# Reading the interface of a minibinder against muconolactone Delta-isomerase

The binder covers the exposed face of a helix on muconolactone Delta-isomerase from Actinomycetota, along with the following loop, nearby strands and the start of the target chain. The surface mixes charged side chains with small, uncharged ones.

Target sequence: MSMMEFMVLIKNTFPATGDKELLAKLTKEESARASVLADSGTIKKIWRRPGQKSNVGIWSALDATELHQAIASLPFFPWLEIEVWPLAEHPNDPKRYGDLK

Starting binder, 78 residues: MLTEEEREAERIRAEAPPIIAKVKKLEYETAEDVLAELEKLLKEGGLEKYTAEEVYMVFRKELKPIFRRIRERRERRS

Modelled complex:
């Protein structure tokens, strides 16, 4: 079984007028959960999108179901707008010249 | 001047090392299994006032080898 990779774009829509204590709690919990996902290999790389409450990352999962479960485990999930692009191997990937074949 | 969050992290660093040592002696299949064991040991050690994730974040560097091994197993199974 090969691990799949996905581009995951996340926008956090938690309202600016929302409960400040809840926001602080969720932010702390989100950081912890994201750190676990990164350390265990589910999140491979993540970047902030400048000027936005948004990030883009490369996530690894066996399939769409596993990916969904990982995304749904994020504390902010009810407020997240998420776009997912499944990614396939490309013959011109520079990595091909170094490791495989 | 430390914030309350920073003071809690210092208490965790002082109190949880025996728990972390026990966690590091086992092998795990998933990140969830690591967090479940951490939660169990915190409860057994009278430290249930801290969540597993709070303790994980304080000791993330020390626990990184466990998670690296989990990550490597995932990648080798592909």
């Amino acid at each position: 079984m090969s691990m799949m990779e996905f581009m995951v774009l996340i926008k956090n829509t938690f309202p600016a007028t929302g409960d400040k204590e809840l926001l602080a709690k969720l932010t702390k919990e989100e950081s912890a959960r994201a750190s676990v996902l990164a350390d265990s290999g589910t999140i491979k790389k993540i970047w902030r999108r400048p000027g936005q409450k948004s990030n883009v990352g490369i996530w690894s999962a066996l399939d769409a179901t596993e990916l969904h479960q990982a995304i749904a485990s994020l504390p902010f999930f009810p407020w997240l707008e998420i776009e997912v692009w499944p990614l396939a191997e490309h013959p011109n990937d520079p990595k091909r010249y170094g490791d495989l074949k | 001047m430390l914030t309350e969050e920073e003071r809690e992290a210092e208490r965790i660093r002082a109190e949880a090392p025996p728990i972390i040592a026990k966690v590091k002696k086992l092998e795990y299949e998933t990140a969830e299994d690591v967090l479940a064991e951490l939660e169990k040991l915190l409860k057994e050690g009278g430290l249930e006032k801290y969540t597993a994730e709070e303790v994980y974040m304080v000791f993330r560097k020390e626990l990184k080898p466990i998670f690296r091994r989990i990550r490597e197993r995932r990648e080798r199974r592909s």

The target helix presents K28 and R33 at one end, A32, S35 and V36 in the middle, and D39 and S40 at the other end. Below, target residues are always labelled as such, and all others belong to the binder.

Each round edits the incumbent, the best design so far. All structures and outcomes are computed rather than measured, so real binding may differ.

## Round 1: R68Q

R68, on binder helix 3, only grazes target D39. How would R68Q change engagement with the target?

Result: It is predicted to weaken engagement, so the starting design stays. Q68 also grazes target D39, and R74 gains contact with target M3. These contacts do not explain the loss.

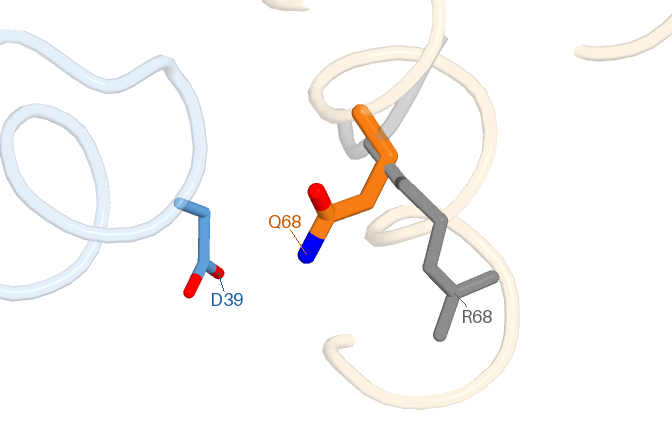
R68Q beside target D39, with the old side chain gray, the new one orange and target residues blue. The close-ups each come from a single predicted structure, whose polar contacts are dashed; the text goes by what most predictions agree on, which may be fewer bonds.

## Round 2: E54D

E54, on helix 3, forms a salt bridge with target K28. Is complex formation favoured or disfavoured by E54D?

Result: Neither, as predicted binding is about the same, and the edit is not kept. D54 makes the same bridge, suggesting that either acid can reach.

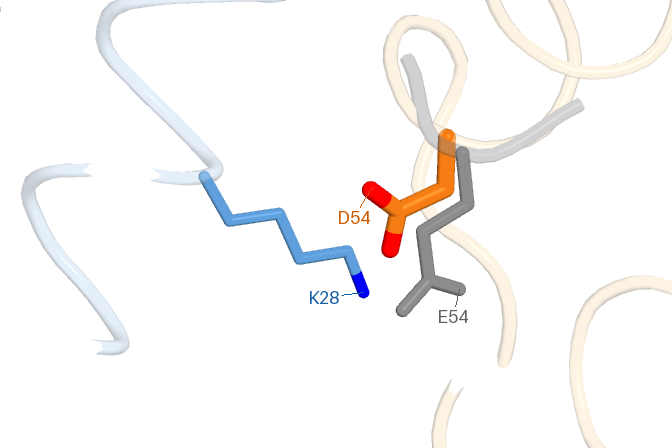
E54D beside target K28.

## Round 3: E5D/E32D

E5, on helix 1, brushes target K28, while E32, on helix 2, forms a salt bridge with target R33. What is the verdict on E5D/E32D?

Result: Beneficial in the prediction, and the pair is carried forward. Both shorter acids retain their predecessors' contacts, which leaves the gain unexplained. Neither edit can be credited alone.

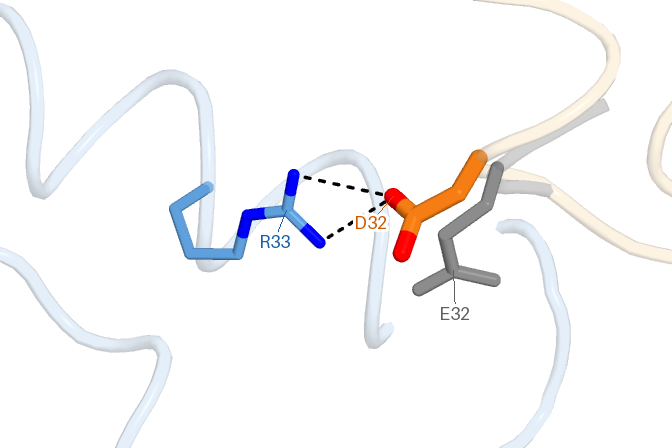
E32D beside target R33.

## Round 4: R60H/R71L

On helix 3, R60 hydrogen-bonds to target S35 and forms a salt bridge with target D39. R71 bonds to the backbone of target D39 and lies against target S40 and G41. How does R60H/R71L alter the interaction?

Result: The predicted interaction is greatly diminished, and the incumbent stays. The binder cannot be placed reliably, so there are no new contacts to read. Losing two long, positive hydrogen-bond donors is a plausible cause, but their shares are unknown.

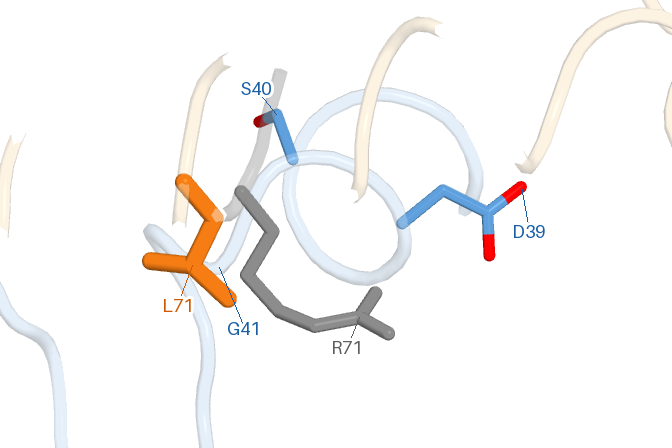
R71L with target D39, S40 and G41.

## Round 5: F67L

F67, on helix 3, rests against target D39 and S40. What binding outcome is expected from F67L?

Result: Likely improved over the incumbent, so L67 is kept. It retains both contacts and adds target V36. Nearby, Y56 and K64 settle against target D39, Y56 leaves target S35, and R71 trades a backbone bond at target D39 for one at target G41. The smaller, branched side chain may fit this helix face better than a ring.

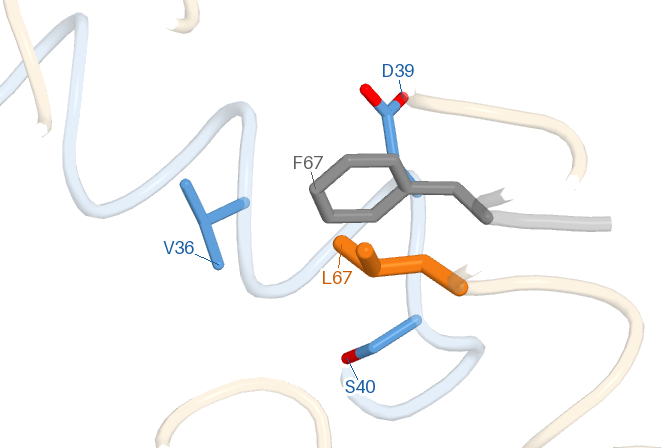
F67L with target V36, D39 and S40.

## Round 6: M57V

M57, on helix 3, covers target A32 and S35. How would M57V change engagement?

Result: Predicted engagement is essentially unchanged, and M57 stays. Valine reaches only target A32, while D5 gains contact with target K28. Methionine's extra reach appears dispensable.

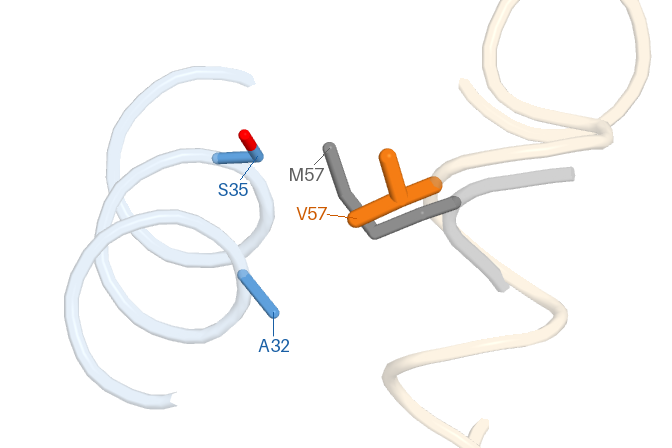
M57V with target A32 and S35.

## Round 7: Y56H

Y56, on helix 3, lies against target V36 and D39 and hydrogen-bonds to the latter. Does Y56H favour or disfavour complex formation?

Result: Formation is predicted to be disfavoured, so Y56 stays. Histidine keeps those contacts and adds target S35, and R68 and E75 gain contacts too. However, M57, R60 and L67 lose packing against target S35, D39 and V36 respectively. The smaller ring may unsettle its neighbours' fit.

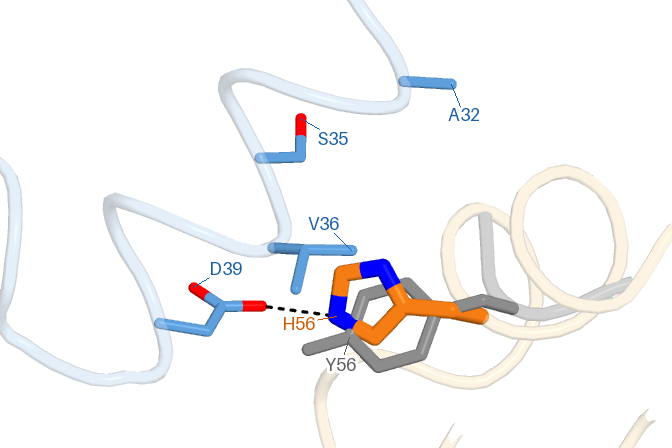
Y56H with target A32, S35, V36 and D39.

## Round 8: R71H

R71 now rests on target S40 and G41, hydrogen-bonding to target T42 and the backbones of target S40, G41 and S60. What is the verdict on R71H?

Result: Neutral in the prediction, and R71 stays. Histidine keeps the packing and the bond to target S40, while R68 gains contact with target D39. Covering this spot may matter more than arginine's additional bonds.

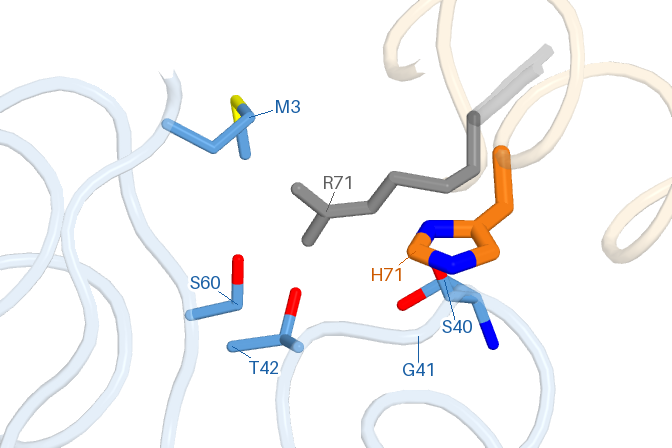
R71H with target M3, S40, G41, T42 and S60.

## Round 9: D32P/Y56W

D32 pairs with target R33, while Y56 touches target V36 and bonds to target D39. How does D32P/Y56W alter the interaction?

Result: The modelled interaction is sharply diminished, and both edits are dropped. No dependable arrangement of the complex emerges. Proline removes a charge and may distort helix 2, and tryptophan may crowd the interface, but the effects cannot be separated.

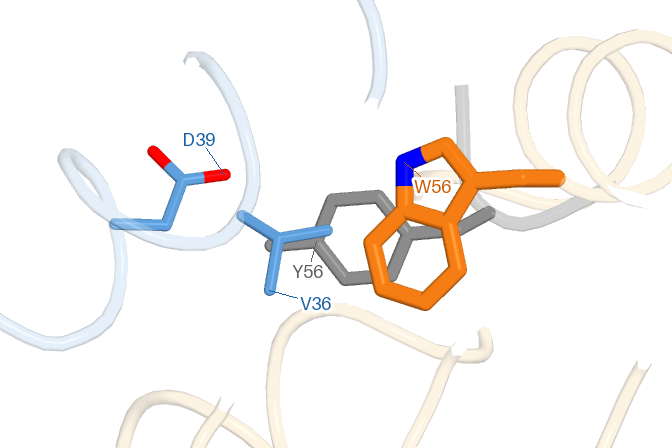
Y56W with target V36 and D39.

## Round 10: L35R

L35, on helix 2, sits against target V36. How is L35R expected to bind relative to the incumbent?

Result: Binding is likely impaired, so L35 stays. Arginine finds no lasting partner, and D32 and E53 both lose their salt bridges to target R33. The edit probably costs a hydrophobic contact while adding positive charge near a target arginine.

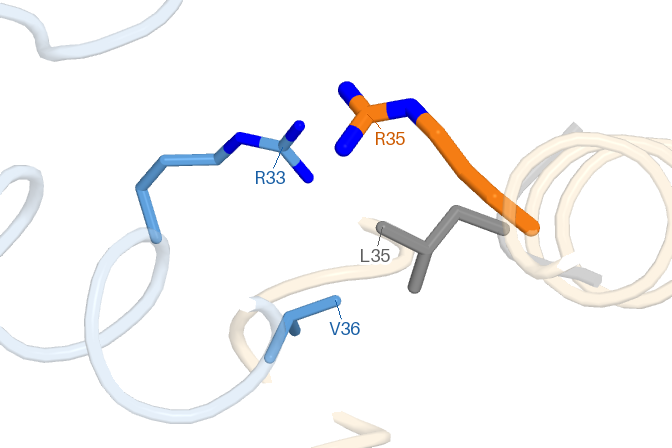
L35R with target R33 and V36.

## Round 11: D5W/E75R

In the incumbent, D5 forms a salt bridge with target K28, and E75, late in helix 3, skims target M1 and M3. How would D5W/E75R change engagement?

Result: It greatly weakens predicted engagement, and the incumbent stands. W5 makes no stable contact, although R75 meets target M3 and E53 gains target A32. The lost bridge may contribute, as may the charge reversal at position 75.

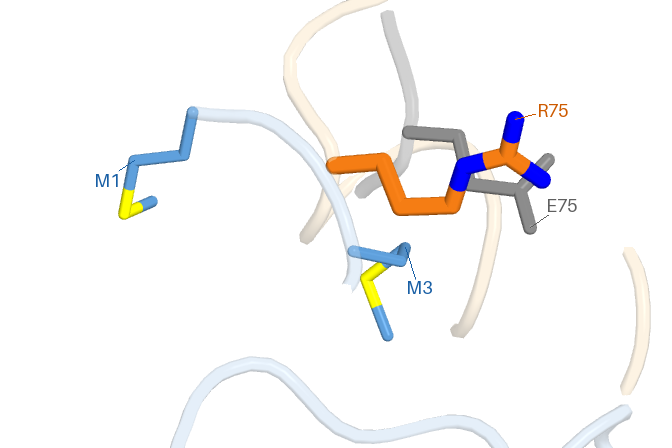
E75R with target M1 and M3.

## Round 12: E8Q/R60L

E8, on helix 1, forms a salt bridge with target K28. R60 forms one with target D39 and also lies along target S35. Is complex formation favoured or disfavoured by E8Q/R60L?

Result: Strongly disfavoured in the prediction, so neither edit is kept. Q8 loses steady contact, L60 scarcely reaches target D39, and R71 loses its bond to target G41. K64 picks up a bridge to target D39, apparently too little to replace two lost charge pairs.

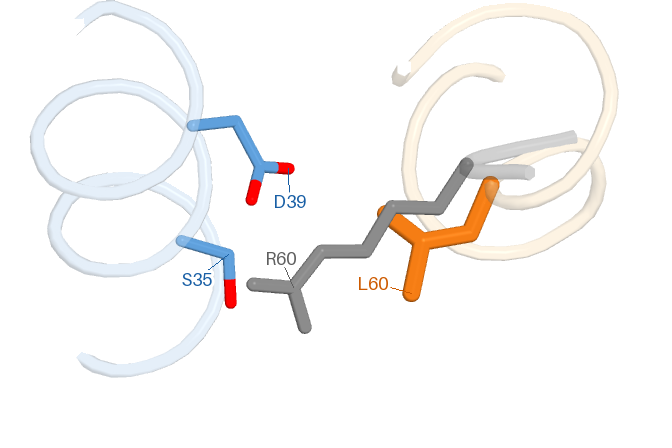
R60L with target S35 and D39.

## Round 13: E53M/R60K

E53, on helix 3, leans on target R33 and forms a salt bridge with it. R60 spans target S35 and D39, pairing with the acid. What is the verdict on E53M/R60K?

Result: Detrimental to predicted binding, and the incumbent stays. M53 touches target A32, R33 and V36, and K60 bonds to target S35 and keeps the bridge. R74 gains target L62, while Y56 loses packing against target D39. Hydrophobic contact may not repay the charge lost at position 53, though lysine could also be responsible.

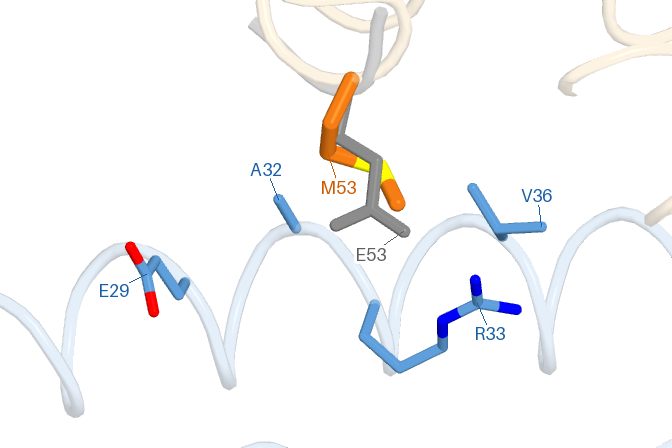
E53M with target E29, A32, R33 and V36.

## Round 14: K64R

K64, on helix 3, rests against target D39. How does K64R alter the interaction?

Result: It leaves the computed interaction about the same, and K64 stays. Arginine makes the same contact, so either long, positive side chain seems acceptable.

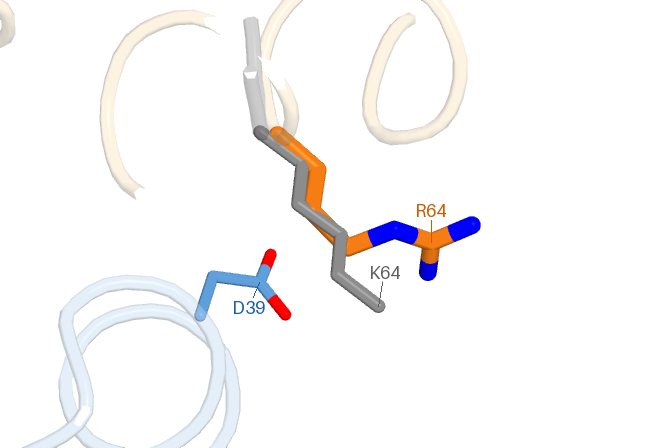
K64R beside target D39.

## Round 15: S78L

S78, in the loop ending the binder, lightly touches target M1, S2 and M3. What binding outcome is expected from S78L?

Result: Likely improved, and this design becomes the incumbent. Leucine nestles against target S2, M3 and L62. It probably covers a hydrophobic patch that serine is too small and polar to use.

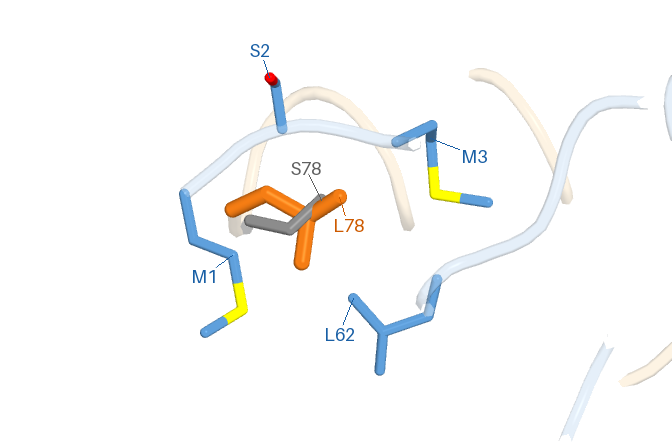
S78L with target M1, S2, M3 and L62.

## Round 16: D5E/R71P

D5 pairs with target K28. R71 covers target M3, S40 and G41, bonds to target G41 and S60, and sits near the like charge of target K44. How would D5E/R71P change engagement?

Result: Predicted engagement is much weaker, and both edits are dropped. E5 only grazes target K28, and P71 retains just target S40. E8 loses its salt bridge, L78 slips from target M3 and L62 to target M1, and R68 gains a backbone bond to target D39. Proline may bend helix 3 and displace the tail, though its effect is not isolated.

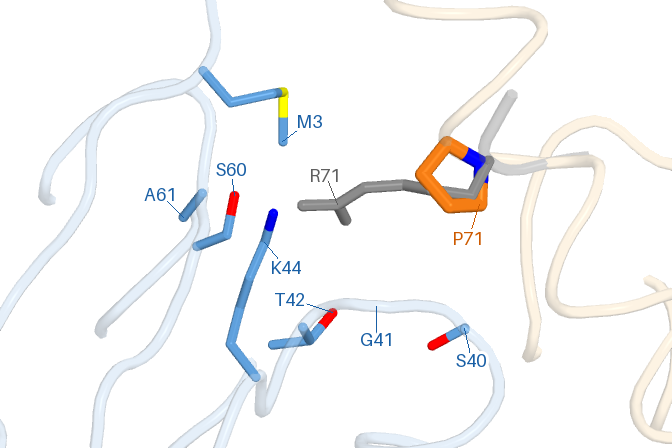
R71P with target M3, S40, G41, T42, K44, S60 and A61.

## Round 17: D5E/L78S

D5 holds its salt bridge to target K28, and L78 covers target S2, M3 and L62. Does D5E/L78S favour or disfavour complex formation?

Result: Formation is predicted to be disfavoured, and the incumbent stays. E5 hardly reaches target K28, while S78 exchanges leucine's contacts for packing and backbone hydrogen bonds with target M1. Round 15 suggests that losing leucine matters, and the lost bridge may add to the cost.

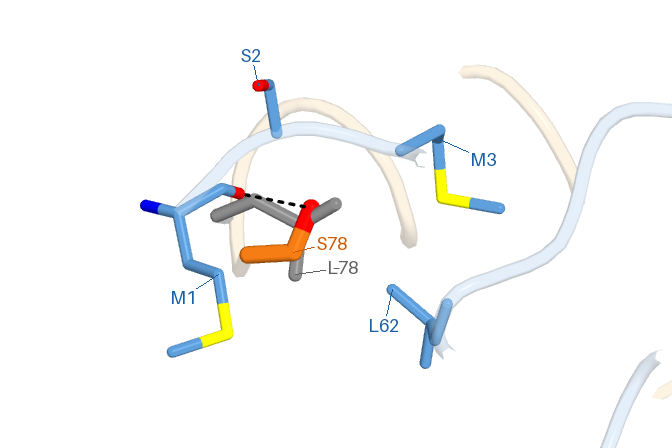
L78S with target M1, S2, M3 and L62.

## The final design

The best design comes from round 15 and carries E5D/E32D/F67L/S78L. It is predicted to be far better than the start, and its interface is modelled with confidence.

Final sequence: MLTEDEREAERIRAEAPPIIAKVKKLEYETADDVLAELEKLLKEGGLEKYTAEEVYMVFRKELKPILRRIRERRERRL

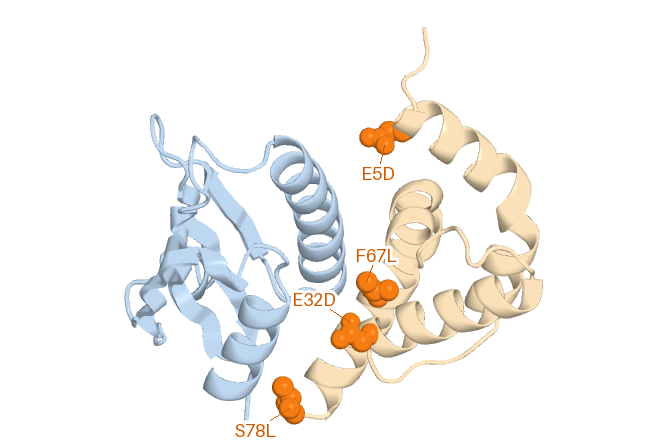
The whole final complex, with the target pale blue, the binder pale orange and side chains that differ from the start as orange spheres.

## What this target wants from a binder

The predictions favour acids facing the positive end of the target helix: D5 and E8 for target K28, and D32 and E53 for target R33. At the other end they favour positive partners, with R60 pairing with target D39 and R74 with target E66. The evidence for these charges comes from combined edits or, for R74, from contacts alone.

In the middle, the predictions favour leucines at positions 35 and 67 around target V36, with Y56 supplying both a ring and a hydrogen bond to target D39. At the tail, they prefer hydrophobic L78 against target M3 and L62. There is latitude elsewhere: position 54 accepts either acid, 57 methionine or valine, 64 lysine or arginine, and 71 arginine or histidine over target S40 and G41.

The predictions argue against arginine at 35, histidine at 56 and glutamine at 68. With less certainty about individual causes, they also discourage prolines in the contacting helices, replacing R60, and trading salt bridges for hydrophobic bulk.